Editing a nanobody against a DUF4224 domain-containing protein

Target, a DUF4224 domain-containing protein from Comamonadaceae: MSDLTLSPDEIAAITGYRSSTRQLNQLHARGFVRAYIGPRGVVLERAHYEAVCRGEYDKRPERKAANLDFLRVGRSVA

Starting nanobody (VHH): QVQLQESGGGLVQPGGSLRLSCAASGRTFSRYAMGWFRQAPGKGREFVASIPPLSSITDYTDSVKGRFTISRDNAKNTMYLQMNNLKPEDTATYYCARGRGVQLRRGLEDYDHWGQGTQVTVSS

Predicted starting complex, target first:
């Protein structure tokens, strides 16, 4: 059960804050949209942490991924 | 403000092992994903491995899977790359890099701080 969420020390380490409000603001800004403040402080599910780290919560536009390839190739297609 | 310094490179025979270290300055190391890249002479810089702030998952380019292990020690502000069963095609300058966030990324533009590199040469 405790392994289902990040510990307070883990959250402090990845945010750099001990304040729950600052922790949550930092987590939301970094893409952890499911993080919230519970009765004992910030709650961040480990599965959500891992999914964000894998890029599964990033907005990934199909055309912008192709545009990144285009940016690398843009000089050569001229 | 953050500075990255690689060490541990050298000359090794095929089949040998090396451990690279990347020391980071400052107090923000534990907030960011870190990565290793390499550049062989005459080639572009390519992704090798990445690790998030918590070392629960990792990513590797296919050619190094099973041979290289990325790890980090946030208390020491240090990232590592253990390289086993080295091959001549692993010869390159190896660079450590700090990501812009927590995400495992492979692109050069996804990293905003770079070390100066350490040379790894695999030759008989």
């Amino acid at each position: 059960m405790s392994d289902l969420t990040l510990s307070p020390d883990e959250i402090a380490a990845i945010t750099g804050y001990r304040s729950s409000t600052r922790q949550l603001n930092q987590l939301h800004a970094r893409g952890f949209v499911r993080a919230y403040i519970g009765p004992r402080g910030v709650v961040l599910e480990r599965a959500h942490y891992e999914a964000v780290c894998r890029g599964e919560y990033d907005k990934r536009p199909e055309r912008k991924a192709a545009n990144l390839d285009f940016l690398r190739v843009g000089r050569s297609v001229a | 403000q953050v500075q990255l310094q690689e060490s541990g490179g050298g000359l090794v025979q095929p089949g040998g092992s090396l451990r690279l270290s990347c020391a980071a300055s400052g107090r923000t190391f534990s907030r960011y994903a870190m990565g290793w890249f390499r550049q062989a002479p005459g080639k572009g810089r390519e992704f090798v491995a990445s690790i998030p702030p918590l070392s629960s998952i990792t990513d590797y380019t296919d050619s190094v899977k099973g041979r290289f292990t990325i790890s980090r020690d946030n208390a020491k502000n240090t990232m590592y790359l253990q390289m086993n069963n080295l091959k001549p095609e692993d010869t390159a300058t190896y660079y450590c890099a700090r990501g812009r966030g927590v995400q495992l990324r492979r692109g050069l533009e996804d990293y905003d701080h770079w070390g100066q590199g350490t040379q790894v040469t695999v030759s008989s």

The site on the target is largely helical. It includes a stretch from Glu10 to Thr15, the region around Arg30 and Phe32, and a helix carrying Tyr49, Glu50, Cys53 and Arg54, followed by a loop containing Asp58. The nanobody approaches with its three binding loops, CDR1, CDR2 and CDR3. Numbering is sequential along each chain and follows no antibody scheme.

All structures and binding effects here come from computed models of the complex, not from measurements. Each mutant makes one edit to the best design so far, initially the starting nanobody, and is compared with it.

Mutant 1. Problem: What happens when proline 52 to leucine is tried in CDR2? Solution: The edit is predicted to diminish binding sharply. The binder's Pro52 rests against the target's Cys53, but with leucine the complex cannot be modelled reliably. Proline is compact and restrains the backbone, so a longer, freer side chain may crowd the helix or loosen the loop.

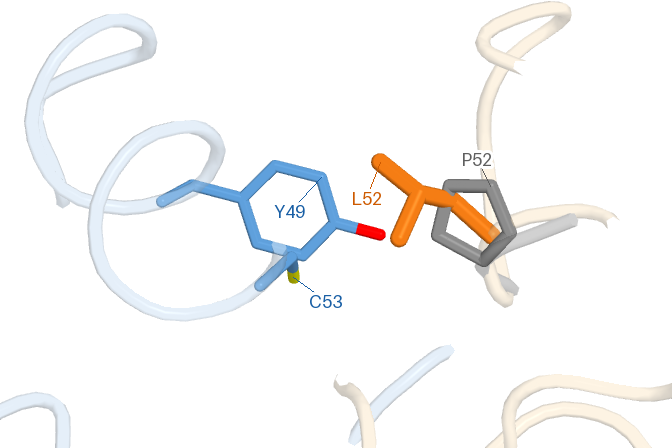
Proline 52 to leucine near target Tyr49 and Cys53, with the old side chain gray, the new one orange and target residues blue. Throughout, dashed lines are the polar contacts of just the one model drawn; the text follows the consensus of the predictions, so the two can differ.

Mutant 2. Problem: How does glycine 101 to threonine, in CDR3, affect binding? Solution: Predicted binding falls. Gly101 only grazes the target's Arg30, and threonine finds no lasting partner. The binder's Arg31 also loses its packing against target Gly16. Threonine branches close to the backbone, which may restrict a loop shape that glycine allows.

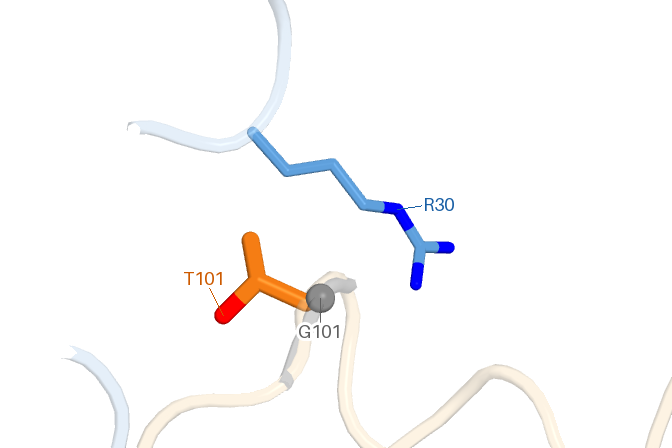
Glycine 101 to threonine, shown with target Arg30.

Mutant 3. Problem: What follows from arginine 31 to serine in CDR1? Solution: This edit is predicted to diminish binding. The binder's Arg31 lies against target Ile14, Thr15 and Gly16 and forms a backbone hydrogen bond with target Arg30. Serine keeps the bond but loses the packing, which suggests that arginine's long side chain is useful here as a contact surface.

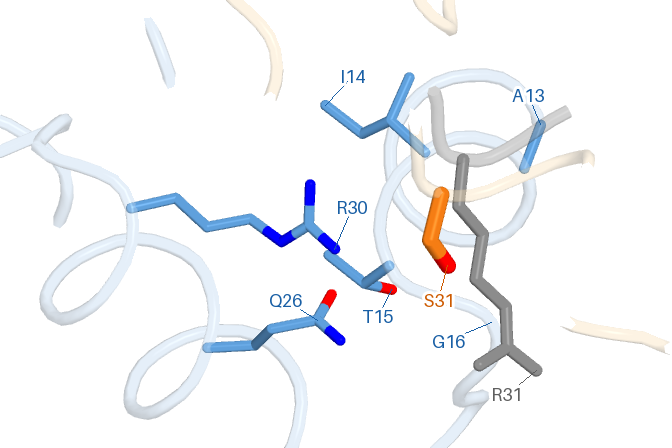
Arginine 31 to serine among target Ile14, Thr15, Gly16 and Arg30.

Mutant 4. Problem: How does CDR2 respond to proline 52 to tryptophan? Solution: A large loss of binding is predicted. Proline's small ring fits against the target's Cys53, whereas the tryptophan mutant has no dependable placement on the target. The bulky indole probably cannot fit so close to the helix, and proline's hold on the backbone is gone too.

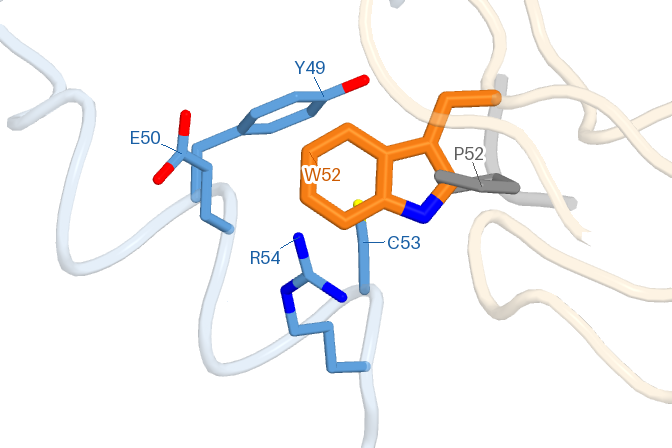
Proline 52 to tryptophan beside target Tyr49, Glu50, Cys53 and Arg54.

Mutant 5. Problem: What is the effect of isoleucine 57 to tryptophan in CDR2? Solution: The models predict weaker binding. The binder's Ile57 packs against target Glu50 and Arg54, charged residues whose carbon stems can still support a nonpolar neighbour. With tryptophan the binding arrangement becomes uncertain, perhaps because a broad, flat ring suits that surface less well.

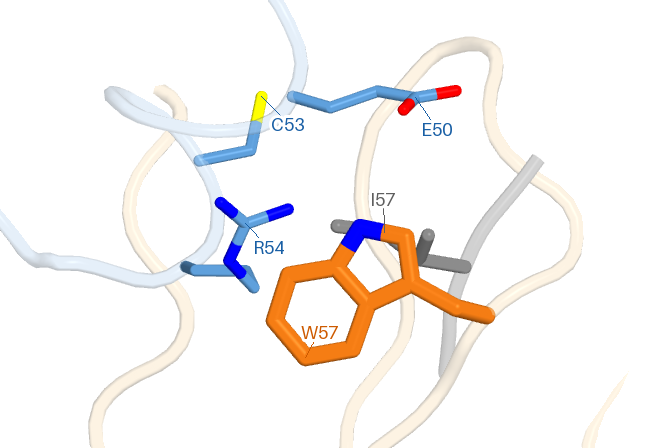
Isoleucine 57 to tryptophan near target Glu50, Cys53 and Arg54.

Mutant 6. Problem: What does isoleucine 57 to tyrosine do at the same position? Solution: Binding is predicted to diminish. Tyrosine still lies against the target's Arg54 but gives up the contact that isoleucine makes with Glu50. Taken with the tryptophan mutant, this suggests that a compact aliphatic group fits between these residues better than an aromatic ring.

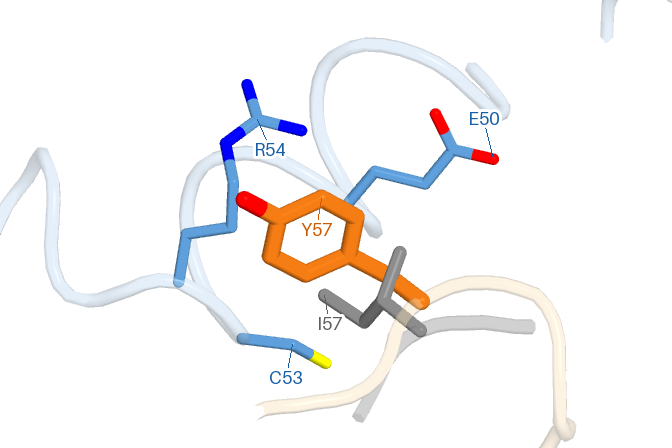
Isoleucine 57 to tyrosine near target Glu50, Cys53 and Arg54.

Mutant 7. Problem: How does the design fare with leucine 104 to alanine in CDR3? Solution: The edit lowers predicted binding. The binder's Leu104 forms a backbone-to-backbone hydrogen bond with target Cys53. Alanine could in principle make the same bond, yet the mutant yields no trustworthy complex. The contacts do not explain this, though the leucine side chain may help hold the loop in position.

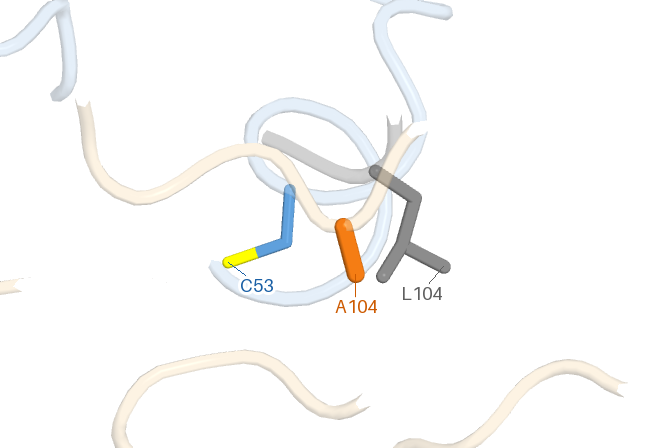
Leucine 104 to alanine, shown with target Cys53.

Mutant 8. Problem: What comes of glutamine 103 to leucine in CDR3? Solution: The mutant is predicted to bind less well. The binder's Gln103 brushes target Arg30, Val52, Cys53 and Asp58, while leucine settles against Cys53. That firmer contact does not account for the loss. Possibly a polar amide is more at home near the charged Arg30 and Asp58.

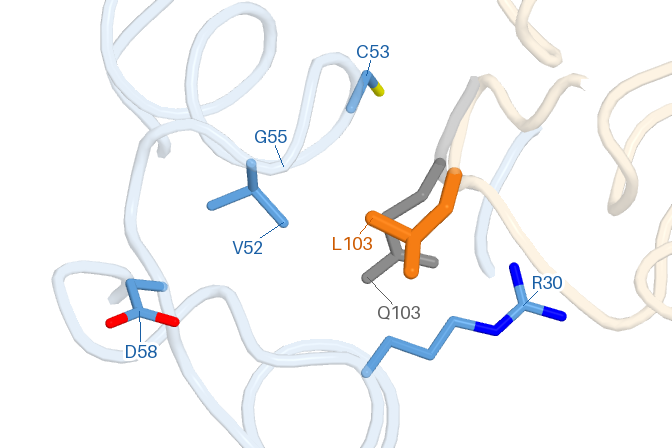
Glutamine 103 to leucine among target Arg30, Val52, Cys53 and Asp58.

Mutant 9. Problem: Where does proline 52 to tyrosine leave the design? Solution: Predicted binding drops steeply. In place of proline's contact with the target's Cys53, there is no reliable model of the interface. Leucine, tryptophan and tyrosine are all larger than proline and all lack its backbone ring, so these mutants cannot separate crowding from a change in loop shape.

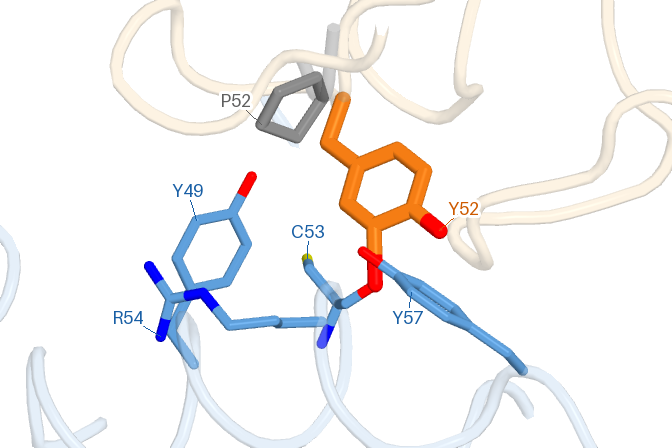
Proline 52 to tyrosine near target Tyr49, Cys53, Arg54 and Tyr57.

Mutant 10. Problem: What happens with glycine 101 to tryptophan in CDR3? Solution: Predicted binding is essentially unchanged. Tryptophan packs against the target's Arg30, which glycine scarcely reaches, and the binder's Pro53 gains contact with target Ile14. There appears to be room for a large side chain, but the added contacts bring no net benefit, and the edit is not kept.

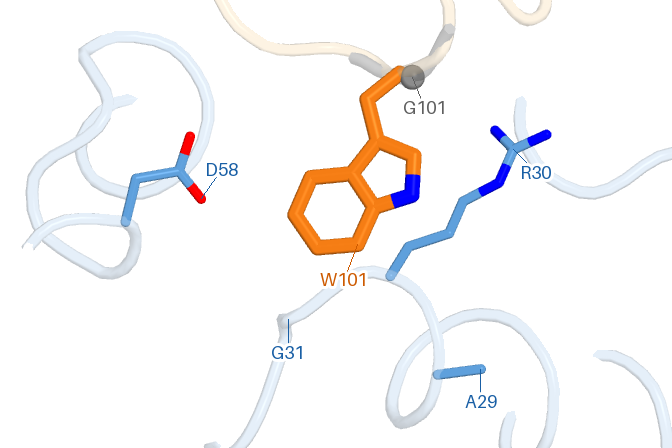
Glycine 101 to tryptophan near target Ala29, Arg30, Gly31 and Asp58.

Mutant 11. Problem: How does leucine 54 to asparagine, in CDR2, change binding? Solution: It is predicted to diminish binding. The binder's Leu54 nestles among target Leu6, Glu10, Ile14 and Tyr49, with a backbone hydrogen bond to Tyr49. The asparagine mutant cannot be placed with confidence. Although similar in size, asparagine is polar and probably a poor match for this mostly hydrophobic patch.

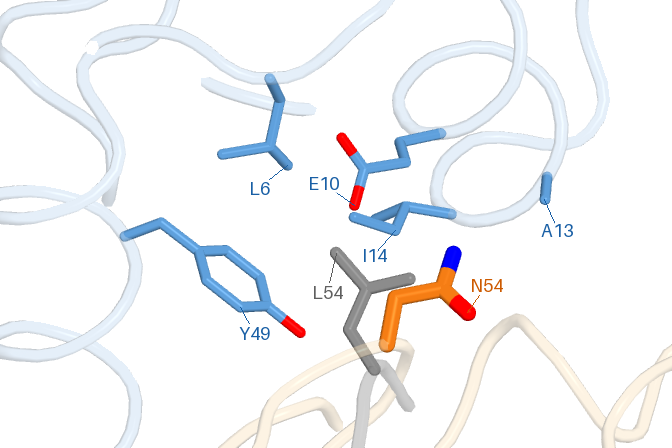
Leucine 54 to asparagine among target Leu6, Glu10, Ile14 and Tyr49.

Mutant 12. Problem: How does leucine 54 to isoleucine change binding? Solution: The edit is predicted to boost binding. Isoleucine keeps the packing against target Glu10, Ile14 and Tyr49 and the backbone hydrogen bond to Tyr49, but no longer reaches Leu6. The contacts alone do not explain the gain; the same hydrophobic bulk, branched differently, may simply fit better. This mutant becomes the best design so far.

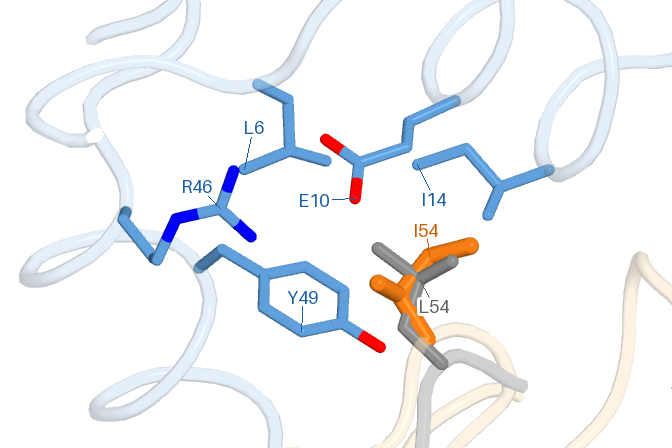
Leucine 54 to isoleucine among target Leu6, Glu10, Ile14 and Tyr49.

Mutant 13. Problem: What is the effect of arginine 105 to tyrosine in CDR3? Solution: A boost in binding is predicted. The binder's Arg105 forms a salt bridge with target Asp58. Tyrosine instead hydrogen-bonds to Asp58 and packs against Gly55, Asp58 and Arg63, so it seems to add a broad contact surface while keeping a polar link. Elsewhere, binder Gln103 now packs against target Cys53, and binder Asp110 gains a salt bridge with target Arg63. The best design so far now carries both Ile54 and Tyr105.

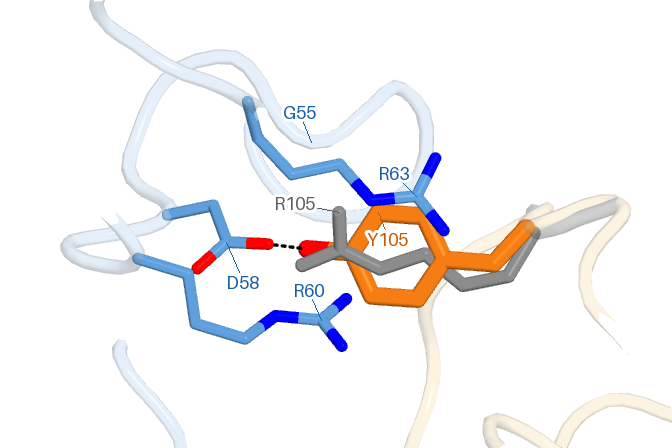
Arginine 105 to tyrosine near target Gly55, Asp58, Arg60 and Arg63, with the old binder laid onto the new pose.

Mutant 14. Problem: What does tyrosine 32 to arginine do in CDR1? Solution: Binding weakens in the prediction. Both side chains make only glancing contact with the target's Arg30, but the binder's Ser30 loses its packing against target Ala13. Tyrosine may help shape CDR1, or a positive charge may be unwelcome near the target's arginine.

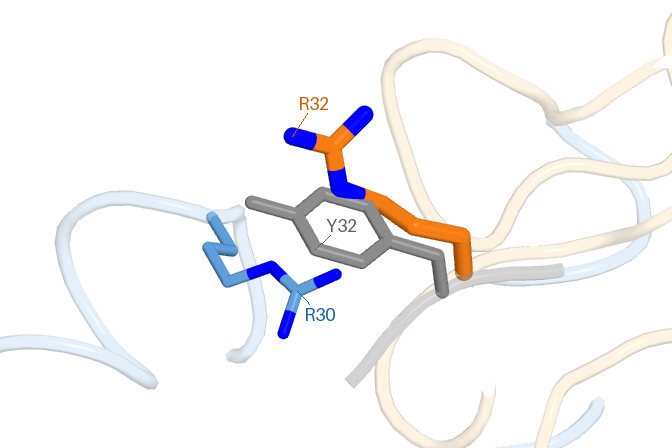
Tyrosine 32 to arginine, shown with target Arg30.

Mutant 15. Problem: What follows from tyrosine 105 to leucine in CDR3? Solution: The edit is predicted to diminish binding greatly. Leucine holds no steady contact where tyrosine engages target Gly55, Asp58 and Arg63. The binder also loses Gln103's packing against target Cys53 and Asp110's salt bridge with target Arg63. Hydrophobic bulk alone seems insufficient here, since leucine offers neither a flat ring nor a hydrogen-bond donor for Asp58.

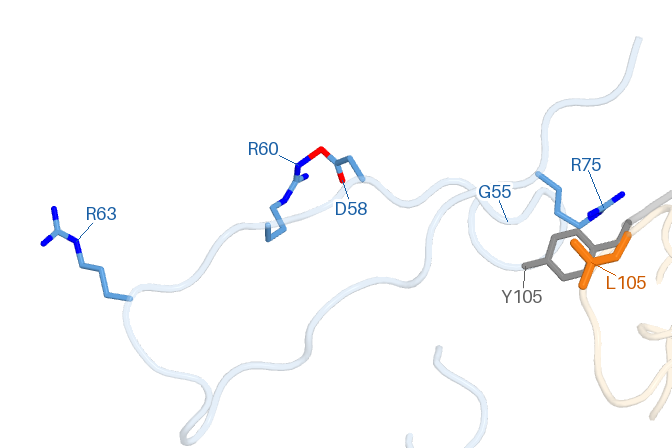
Tyrosine 105 to leucine near target Gly55, Asp58, Arg60 and Arg63.

Mutant 16. Problem: How does CDR3 respond to glycine 101 to proline? Solution: Predicted binding is far weaker. Glycine has only a faint contact with the target's Arg30 to lose, yet with proline the whole complex becomes uncertain. Since tryptophan is tolerated while threonine and proline are not, backbone freedom probably matters more here than side-chain size.

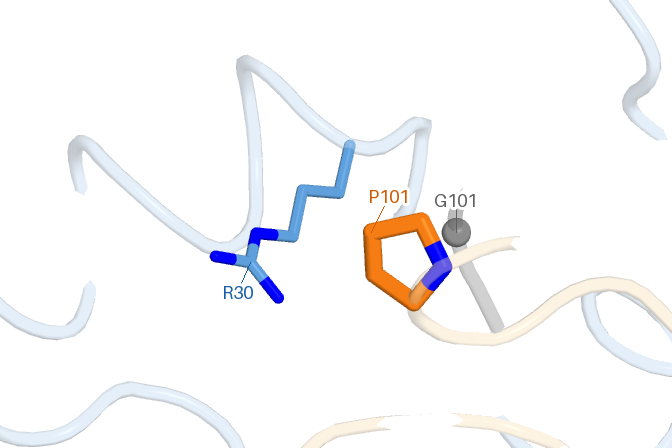
Glycine 101 to proline, shown with target Arg30.

Mutant 17. Problem: What comes of arginine 31 to threonine in CDR1? Solution: The models point to diminished binding. In the best design so far, binder Arg31 packs against target Ile14 and forms a backbone hydrogen bond with Arg30. Threonine keeps both and adds Thr15, while binder Pro53 also reaches Ile14. However, binder Ser30 stops packing against target Ala13, and binder Tyr105 against target Gly55. A shorter side chain may subtly shift how the nanobody sits.

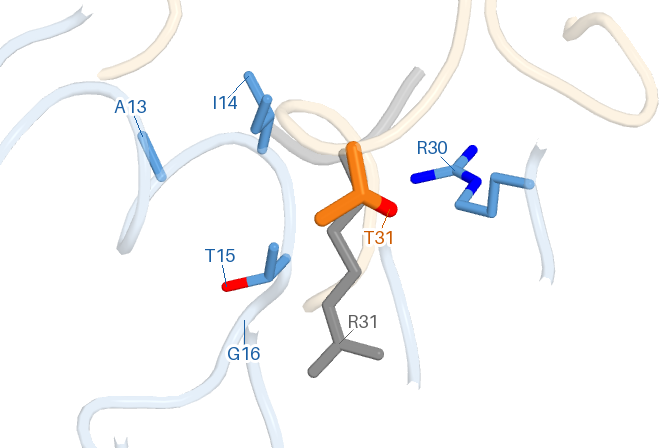
Arginine 31 to threonine among target Ala13, Ile14, Thr15 and Arg30.

Mutant 18. Problem: What happens with glycine 107 to glutamate in CDR3? Solution: The prediction shows little change in binding. Gly107 skims the target's Arg63, and glutamate forms no persistent contact despite the opposite charge nearby. Its side chain may be left facing solvent. The edit is not carried forward.

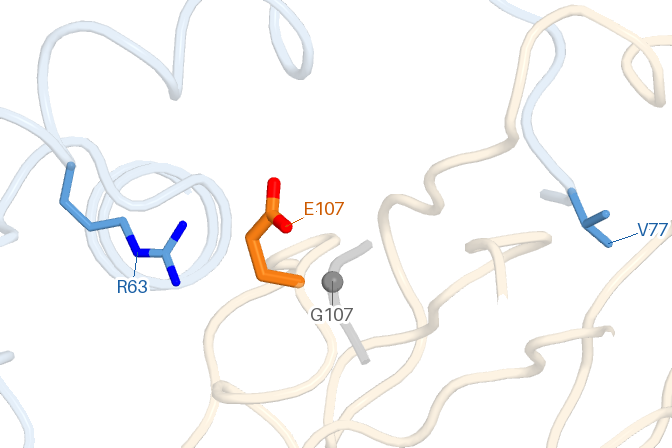
Glycine 107 to glutamate near target Arg63 and Val77.

Mutant 19. Problem: What happens with glycine 107 to asparagine? Solution: This edit is predicted to diminish binding. Asparagine lacks glycine's light touch on the target's Arg63 and finds no stable partner. Meanwhile binder Tyr105 loses its packing against target Gly55 and Arg63 and its hydrogen bond to Asp58, which probably accounts for the decline. Why asparagine disturbs Tyr105 when glutamate does not is unclear.

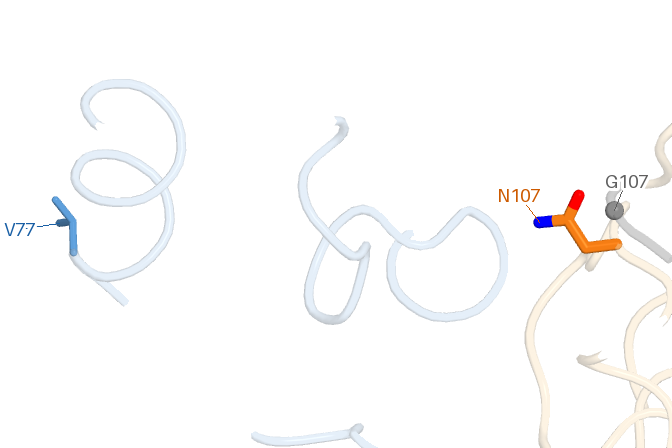
Glycine 107 to asparagine, shown with target Val77.

The best design overall is mutant 13, which combines leucine 54 to isoleucine with arginine 105 to tyrosine. It is predicted to bind far better than the starting nanobody, although its modelled interface is only moderately certain.

Final nanobody: QVQLQESGGGLVQPGGSLRLSCAASGRTFSRYAMGWFRQAPGKGREFVASIPPISSITDYTDSVKGRFTISRDNAKNTMYLQMNNLKPEDTATYYCARGRGVQLYRGLEDYDHWGQGTQVTVSS

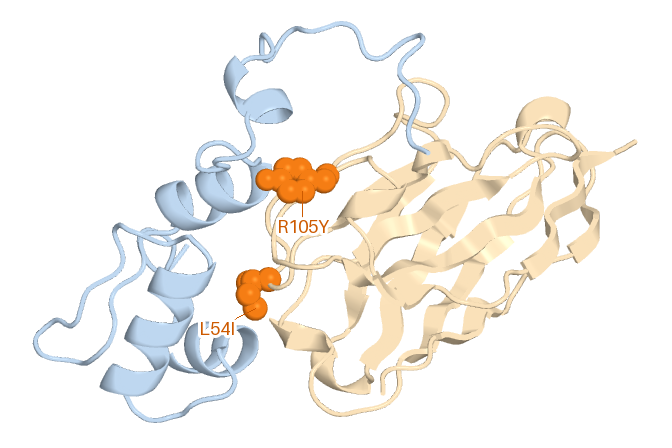
The final complex, with the target pale blue, the binder pale orange and the side chains that differ from the start as orange spheres.

What does this target want from a binder? The predictions favor a close fit to the helix around target Cys53. The binder's Pro52, Val102 and Gln103 pack against that cysteine, and the backbone of Leu104 hydrogen-bonds to it. Val102 also reaches target Phe32. Compact aliphatic side chains suit the neighbouring surfaces: isoleucine at binder position 54 against target Glu10, Ile14 and Tyr49, and isoleucine at 57 against Glu50 and Arg54, with binder Ser56 adding a hydrogen bond to Glu50.

At binder position 105, the predictions favor tyrosine, which can both lie against the target's loop and hydrogen-bond to Asp58, accompanied by a salt bridge from binder Asp110 to target Arg63. In CDR1 they favor keeping Tyr32 and the long Arg31 beside target Ile14, with binder Ser30 bonded to the backbone of target Ala13.

On the binder, the models argue against larger residues at 52, a polar amide at 54, aromatic rings at 57, short side chains at 31 or 104, leucine at 103 or 105, backbone-restricting residues at 101 and asparagine at 107. They also caution against pursuing new contacts for their own sake, since an edit can gain one locally while predicted binding stays level or falls.